The target is a DUF2147 domain-containing protein from Bacteroidota.

Target sequence: MKTYEIWPYSLVLVMFGLLPTAAIAQADKLVGVWLNQDKDGRIEIYERANRYFGKIVWLNEPNEPNGQPKRDEKNPDTSLRNRQLLNLILLKNLHYKGENQWDDGSIYDARNGQTYRCKATLRNPSTLDLRGYVGFSLLGRTTTWTRVSY

Starting nanobody, numbered sequentially along the chain: QVQLVESGGGLVQAGDSLRLSCAASGRDANIAFMGWFRQALGKEREFVAVIVAAFDSTYYTDSVKGRFTISRDNAKNTVYLQMNSLKPEDTAVYYCARLRPGNTDGFGKPEAYEYWGQGTQVTVSS

A model of the two together, with the target as the first chain:
Amino acid sequence: MKTYEIWPYSLVLVMFGLLPTAAIAQADKLVGVWLNQDKDGRIEIYERANRYFGKIVWLNEPNEPNGQPKRDEKNPDTSLRNRQLLNLILLKNLHYKGENQWDDGSIYDARNGQTYRCKATLRNPSTLDLRGYVGFSLLGRTTTWTRVSY
Amino acid sequence: QVQLVESGGGLVQAGDSLRLSCAASGRDANIAFMGWFRQALGKEREFVAVIVAAFDSTYYTDSVKGRFTISRDNAKNTVYLQMNSLKPEDTAVYYCARLRPGNTDGFGKPEAYEYWGQGTQVTVSS
Repeated sequence: MKTYEIWPYSLVLVMFGLLPTAAIAQADKLVGVWLNQDKDGRIEIYERANRYFGKIVWLNEPNEPNGQPKRDEKNPDTSLRNRQLLNLILLKNLHYKGENQWDDGSIYDARNGQTYRCKATLRNPSTLDLRGYVGFSLLGRTTTWTRVSY
Repeated sequence: QVQLVESGGGLVQAGDSLRLSCAASGRDANIAFMGWFRQALGKEREFVAVIVAAFDSTYYTDSVKGRFTISRDNAKNTVYLQMNSLKPEDTAVYYCARLRPGNTDGFGKPEAYEYWGQGTQVTVSS
């Protein structure tokens, strides 16, 4: 009688150790520094509160021709237009969906001030397919990013 | 601060072609996400086509698919609607519009657009 009550406790403990660790390890595969498809920017993807974010950590051309830093001048919020593109958080709130896929995020395009829905698929440890889209992904564009560092 | 000016409308015969233009000007007058709508007499304004520059992608309502083509010229900051094989049912005032930032999922609905042109009349006679 008492041995079977210990048995459910032992099974629950094992399951807790396996499930959370495996899910965290899978979701965190997105973390690292990535070179975008055009090779003009590097984005650091990081985790916060079980969601994934990406900020610009390097730009091939960080300054305008006049020598001033590139700024977020197309932002629809005029109070944000003076911020630099360097360190801008352009990826927000990606949520792990299993099977090397993250979804329900957003991507901000500083060239036009638009924000799109975003999903990501890790094709292999060093290759990330990042899709910006509208609706149910019928209108969108997928770019391939390559890992620079973990 | 954005002005949209449509041109190119007119009276044509069924089966003819017509090209509408939508020139964008003013402060922050990008054409990154532009739509065409039309309104026939006594009807609601309805979606016709959209172009999303970042995706180089277009989408059309079913009744114009294969006949109409939306395109853009970034150098002229202008969006076009090429209308081929026109039918009397295409008779309407045609409007171009720019999507309100952040409303991308609603691109088929007029409420998602923040700037509108004055419209250009297209009349197709049989």

All structures and outcomes here are computational predictions, not experimental measurements.

The first variant changes the nanobody's glycine 102 to tyrosine, at a CDR3 position that only grazes the target's Gln114. It ranks far worse, and no reliable binding pose emerges. The loop may need glycine's flexibility or lack room for a ring.

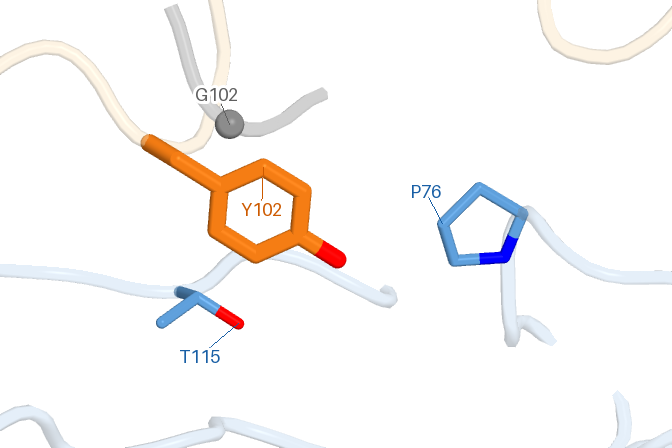
Glycine 102 to tyrosine near target Pro76 and Thr115, with the old side chain gray, the new one orange and target residues blue. Each close-up shows one of several predicted models, with close polar atoms joined by dashes; the text counts only contacts that most of the models share.

Arginine 27 to glutamine removes a CDR1 positive charge near the target's Arg81, while threonine 104 to leucine replaces a CDR3 residue resting on target Tyr116 and Val134. The calculation strongly disfavors the pair and cannot place the nanobody with confidence. Relieving charge repulsion would ordinarily help, so a poorly fitting leucine is plausible, but neither mutation is tested alone.

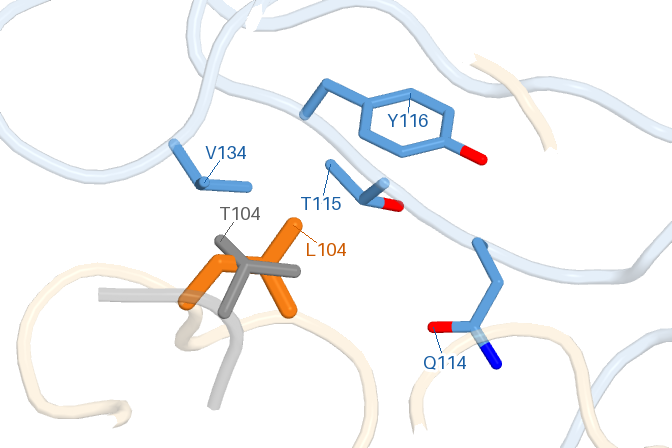
Threonine 104 to leucine, with target Gln114, Thr115, Tyr116 and Val134.

In CDR2, valine 52 to tyrosine enlarges a side chain that just brushes the target's Tyr116. This is predicted to be highly deleterious. No dependable pose remains, perhaps because the space is too tight for a ring.

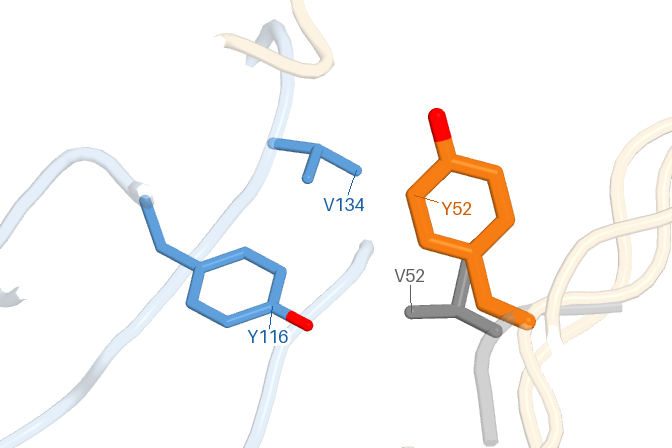
Valine 52 to tyrosine, with target Tyr116 and Val134.

Aspartate 28 to glutamate and asparagine 30 to lysine come together in CDR1, where Asp28 forms a salt bridge with target Arg81 and Asn30 lightly touches target Asn112. The variant is expected to be a much weaker binder, and its placement is uncertain. The longer acid may misalign the bridge, or the lysine may bring unwelcome positive charge toward Arg81.

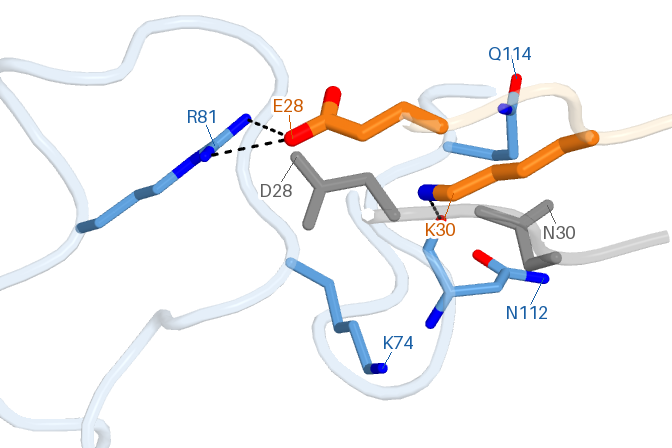
Aspartate 28 to glutamate and asparagine 30 to lysine, with target Lys74, Arg81, Asn112 and Gln114.

Aspartate 105 to phenylalanine replaces a CDR3 acid that pairs with the target's Arg117 and hydrogen-bonds to the backbone of its Gly135. The result ranks far below the parent sequence, with no convincing pose. Phenylalanine's side chain can make neither polar interaction, which probably explains the loss.

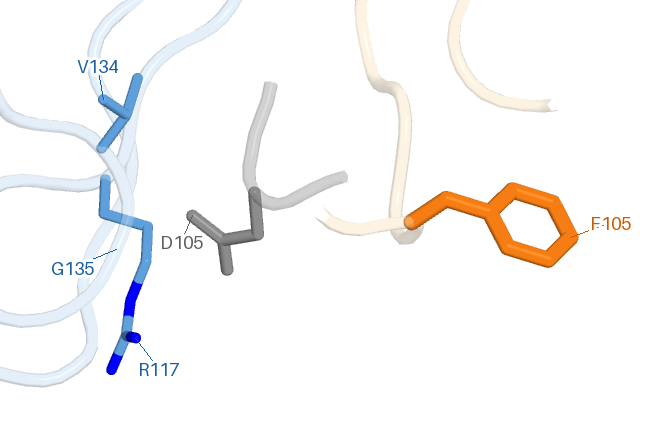
Aspartate 105 to phenylalanine, laid onto the parent's pose, with target Arg117, Val134 and Gly135.

Alanine 53 to valine, at a CDR2 position with no consistent target contact, accompanies threonine 104 to proline, where the threonine lies against target Tyr116 and Val134. The calculation favors this variant, and it becomes the parent sequence. Val53 still makes no lasting contact, Pro104 keeps Val134, and the nanobody's Ala54 loses its packing on Tyr116. These contacts do not explain the gain. Proline may stiffen CDR3 in a useful shape, as leucine would not, although Val53 could also contribute.

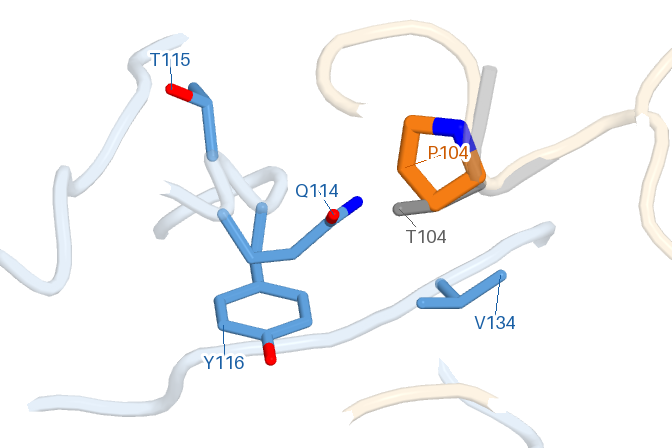
Threonine 104 to proline, with target Gln114, Thr115, Tyr116 and Val134.

Valine 50 to leucine and tyrosine 59 to tryptophan both add bulk in CDR2. Val50 skims the target's Leu139, and Tyr59 sits against its Leu138 and Leu139. A much weaker binder is predicted, with no trustworthy pose. Either larger side chain might crowd this hydrophobic target loop.

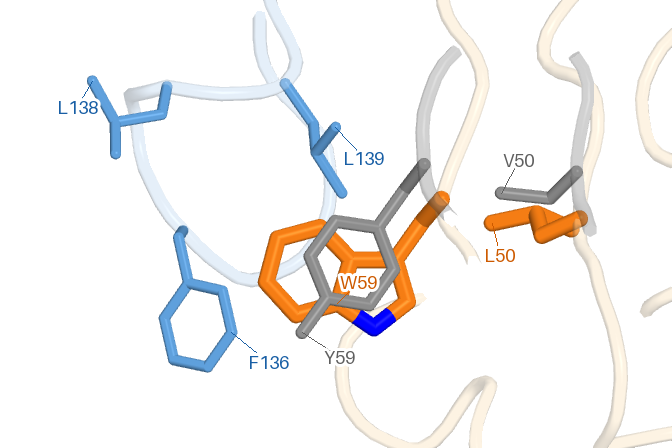
Valine 50 to leucine and tyrosine 59 to tryptophan, with target Phe136, Leu138 and Leu139.

Alanine 32 to tyrosine and phenylalanine 33 to alanine shift a ring along CDR1. In the parent sequence, Ala32 meets target Asn112, and Phe33 covers target Tyr116 and Val134. The variant ranks worse. Tyr32 reaches both Asn112 and Gln114, but Ala33 has no stable contact. Elsewhere in the nanobody, Val52 gains target Val134 and Leu139, Phe55 loses Leu139, and Asp105 loses its bond to Gly135. Lost packing at position 33 may outweigh what the tyrosine adds.

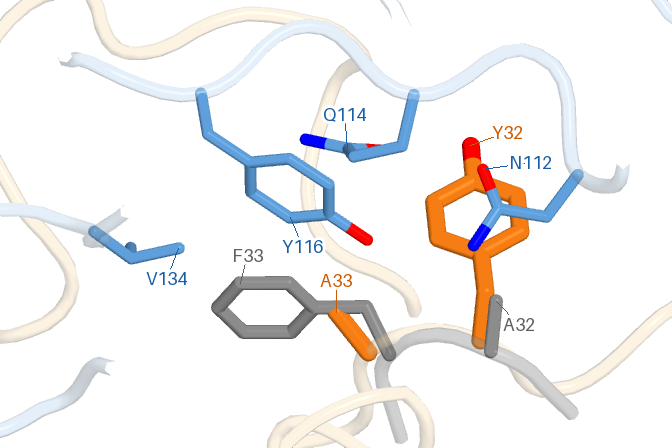
Alanine 32 to tyrosine and phenylalanine 33 to alanine, with target Asn112, Gln114, Tyr116 and Val134.

Phenylalanine 55 to tryptophan is combined with phenylalanine 107 to glycine. Phe55 in CDR2 nestles among the target's Tyr116, Gly132, Tyr133, Leu139, Gly140 and Arg141, while Phe107 in CDR3 lies on its Val134 and Leu139. The pair is predicted to be severely deleterious. Trp55 keeps those neighbors except Leu139, but Gly107 makes only glancing contact. The pose shifts, bringing the nanobody's Phe47 onto target Phe136 and its Val50 and Val52 onto Leu139. Its Asp28, Ala32 and Ala54 lose their holds on target Arg81, Asn112 and Arg141, respectively. The missing ring at 107, the larger one at 55, or both could be responsible.

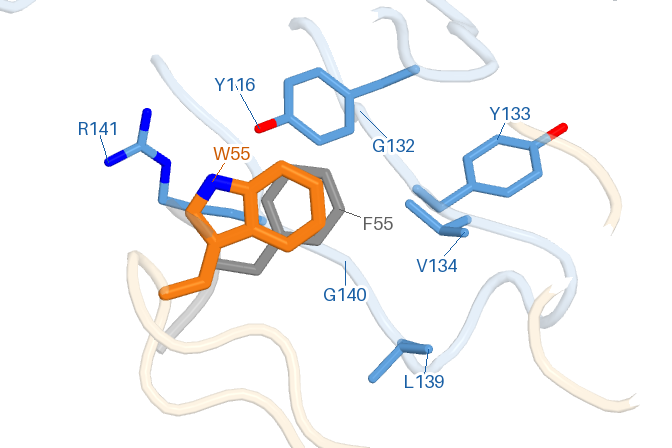
Phenylalanine 55 to tryptophan, with target Tyr116, Gly132, Tyr133, Val134, Leu139, Gly140 and Arg141.

Phenylalanine 55 to valine alters the same site, between target Tyr116 and Arg141, on its own. It is heavily disfavored by the calculation, which finds no settled pose. A short, branched side chain probably cannot cover the surface that the flat ring does.

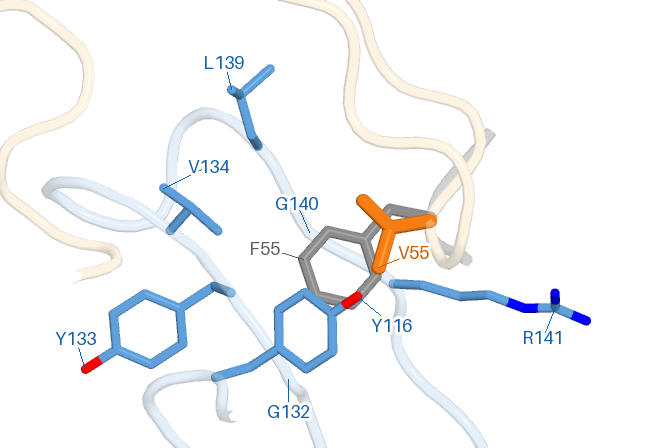
Phenylalanine 55 to valine, with target Tyr116, Gly132, Tyr133, Val134, Leu139, Gly140 and Arg141.

Phenylalanine 33 to isoleucine trades the ring on target Tyr116 and Val134 for an aliphatic side chain. This variant is expected to be a stronger binder and is carried forward. Ile33 contacts target Gln114 and Tyr116, and the nanobody's Ala32 moves from Asn112 to Gln114. As in the Ala33 variant, Val52 gains Val134 and Leu139, while Phe55 loses Leu139 and Asp105 its Gly135 bond. Isoleucine may be small enough to let Val52 approach while keeping packing that alanine cannot supply.

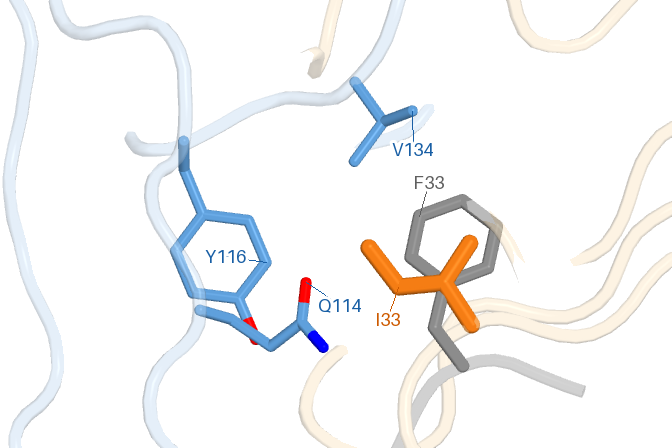
Phenylalanine 33 to isoleucine, with target Gln114, Tyr116 and Val134.

Isoleucine 33 to tyrosine puts a ring where the parent sequence meets target Gln114 and Tyr116. It ranks much worse and yields no credible pose. Since phenylalanine is accommodated here in earlier designs, the added hydroxyl may clash or be buried without a partner.

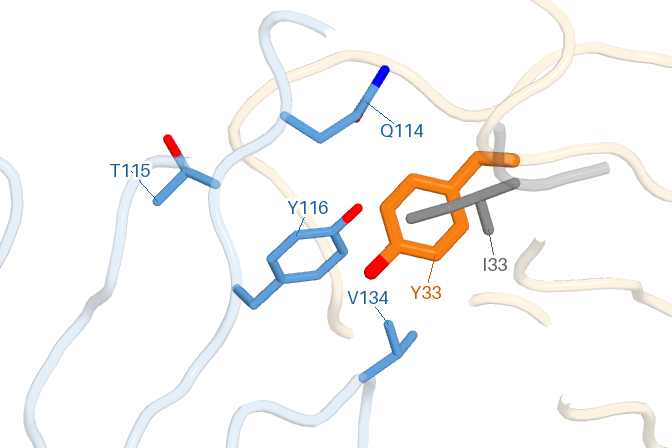
Isoleucine 33 to tyrosine, with target Gln114, Thr115, Tyr116 and Val134.

Alanine 54 to arginine comes with phenylalanine 55 to tyrosine. The backbone of Ala54 hydrogen-bonds to target Arg141, and Phe55 contacts target Tyr116, Gly132, Tyr133, Gly140 and Arg141. The combination is predicted to be neutral, so the parent sequence stays. Tyr55 preserves the ring's contacts. Arg54 keeps the backbone bond, leans on Tyr116 and forms a salt bridge with target Asp109, but also approaches the positive target Arg111. The nanobody's Pro101 gains packing and a backbone bond with Gln114, while Ala32 loses Gln114 and Asp105 loses packing on Arg117. These gains and costs may cancel.

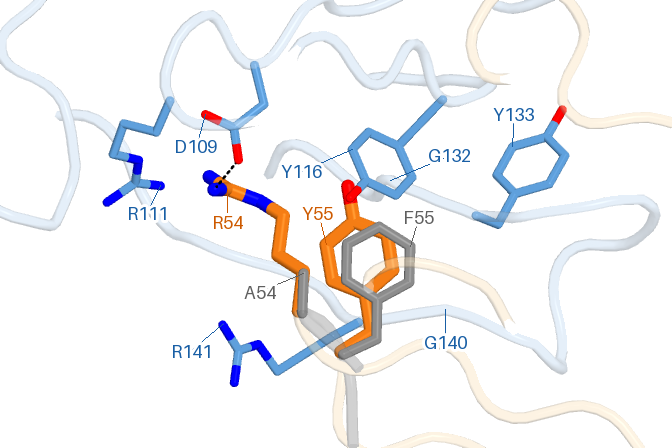
Alanine 54 to arginine and phenylalanine 55 to tyrosine, with target Asp109, Arg111, Tyr116, Gly132, Tyr133, Gly140 and Arg141.

Phenylalanine 55 to arginine places a charged chain in the site lined by target Tyr116, Gly132, Tyr133, Gly140 and Arg141. The calculation strongly disfavors it, leaving the pose unresolved. Loss of the ring and repulsion from Arg141 are both likely causes.

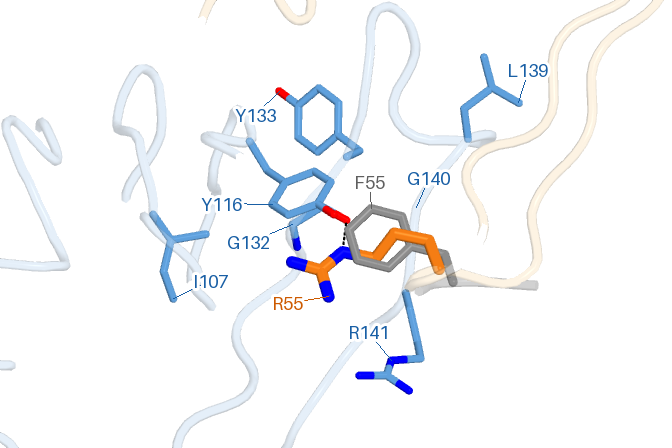
Phenylalanine 55 to arginine, with target Ile107, Tyr116, Gly132, Tyr133, Leu139, Gly140 and Arg141.

Alanine 32 to histidine is paired with threonine 58 to tyrosine. Ala32 rests on target Gln114, and Thr58 in CDR2 hardly reaches target Leu139. The mutations are predicted to be beneficial, and both are kept. His32 spans Asn112 and Gln114, whereas Tyr58 remains marginal and the nanobody's Tyr59 loses Leu139. Histidine's polar ring plausibly suits the two amides, though its effect is not isolated. Tyr32 makes the same contacts in a variant that ranks worse, but that variant also carries Ala33.

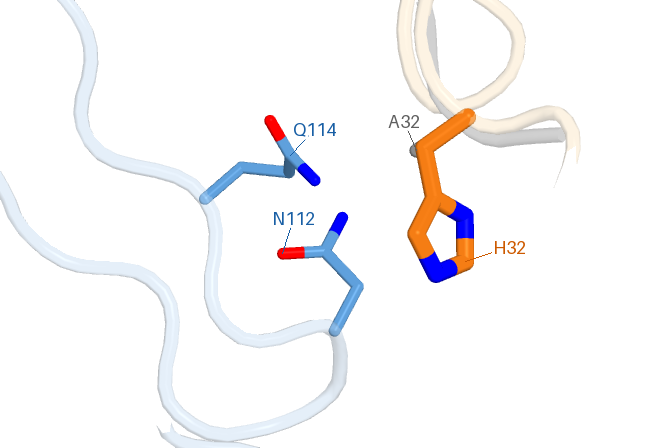
Alanine 32 to histidine, with target Asn112 and Gln114.

This variant is the best overall, ranking far better than the start with a confidently predicted interface. It carries His32, Ile33, Val53, Tyr58 and Pro104.

Final sequence: QVQLVESGGGLVQAGDSLRLSCAASGRDANIHIMGWFRQALGKEREFVAVIVVAFDSYYYTDSVKGRFTISRDNAKNTVYLQMNSLKPEDTAVYYCARLRPGNPDGFGKPEAYEYWGQGTQVTVSS

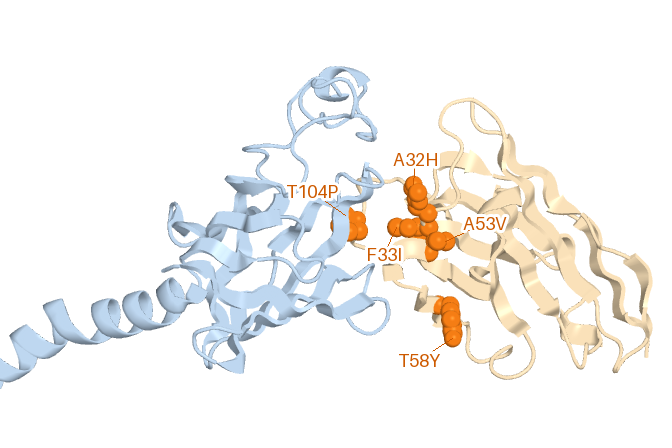
The final complex, with the target pale blue, the nanobody pale orange and side chains that differ from the start as orange spheres.

For this target, the predictions favor a phenylalanine-sized ring at nanobody position 55, between target Tyr116 and Arg141, with tyrosine apparently tolerated. They also favor keeping Asp105 opposite target Arg117 and, on less direct evidence, Asp28 opposite Arg81. Position 33 does best with a medium-sized aliphatic residue, beside His32 on the target's Asn112 and Gln114.

In the final model, the nanobody's Val52, Tyr59 and Phe107 share the hydrophobic patch formed by target Val134, Phe136 and Leu139. Pro104 lies along target Thr115, Tyr116 and Arg117. Hydrogen bonds involving backbone atoms tie nanobody Ala54 to target Arg141, Ser57 to Gly140, Pro101 to Thr115 and Pro104 to Gly135.

The calculation disfavors tyrosine at nanobody positions 33, 52 and 102, valine or arginine at 55, and phenylalanine at 105. Enlarging 50 and 59 together, or combining Trp55 with Gly107, is also predicted to be costly, though the share of each mutation is unknown.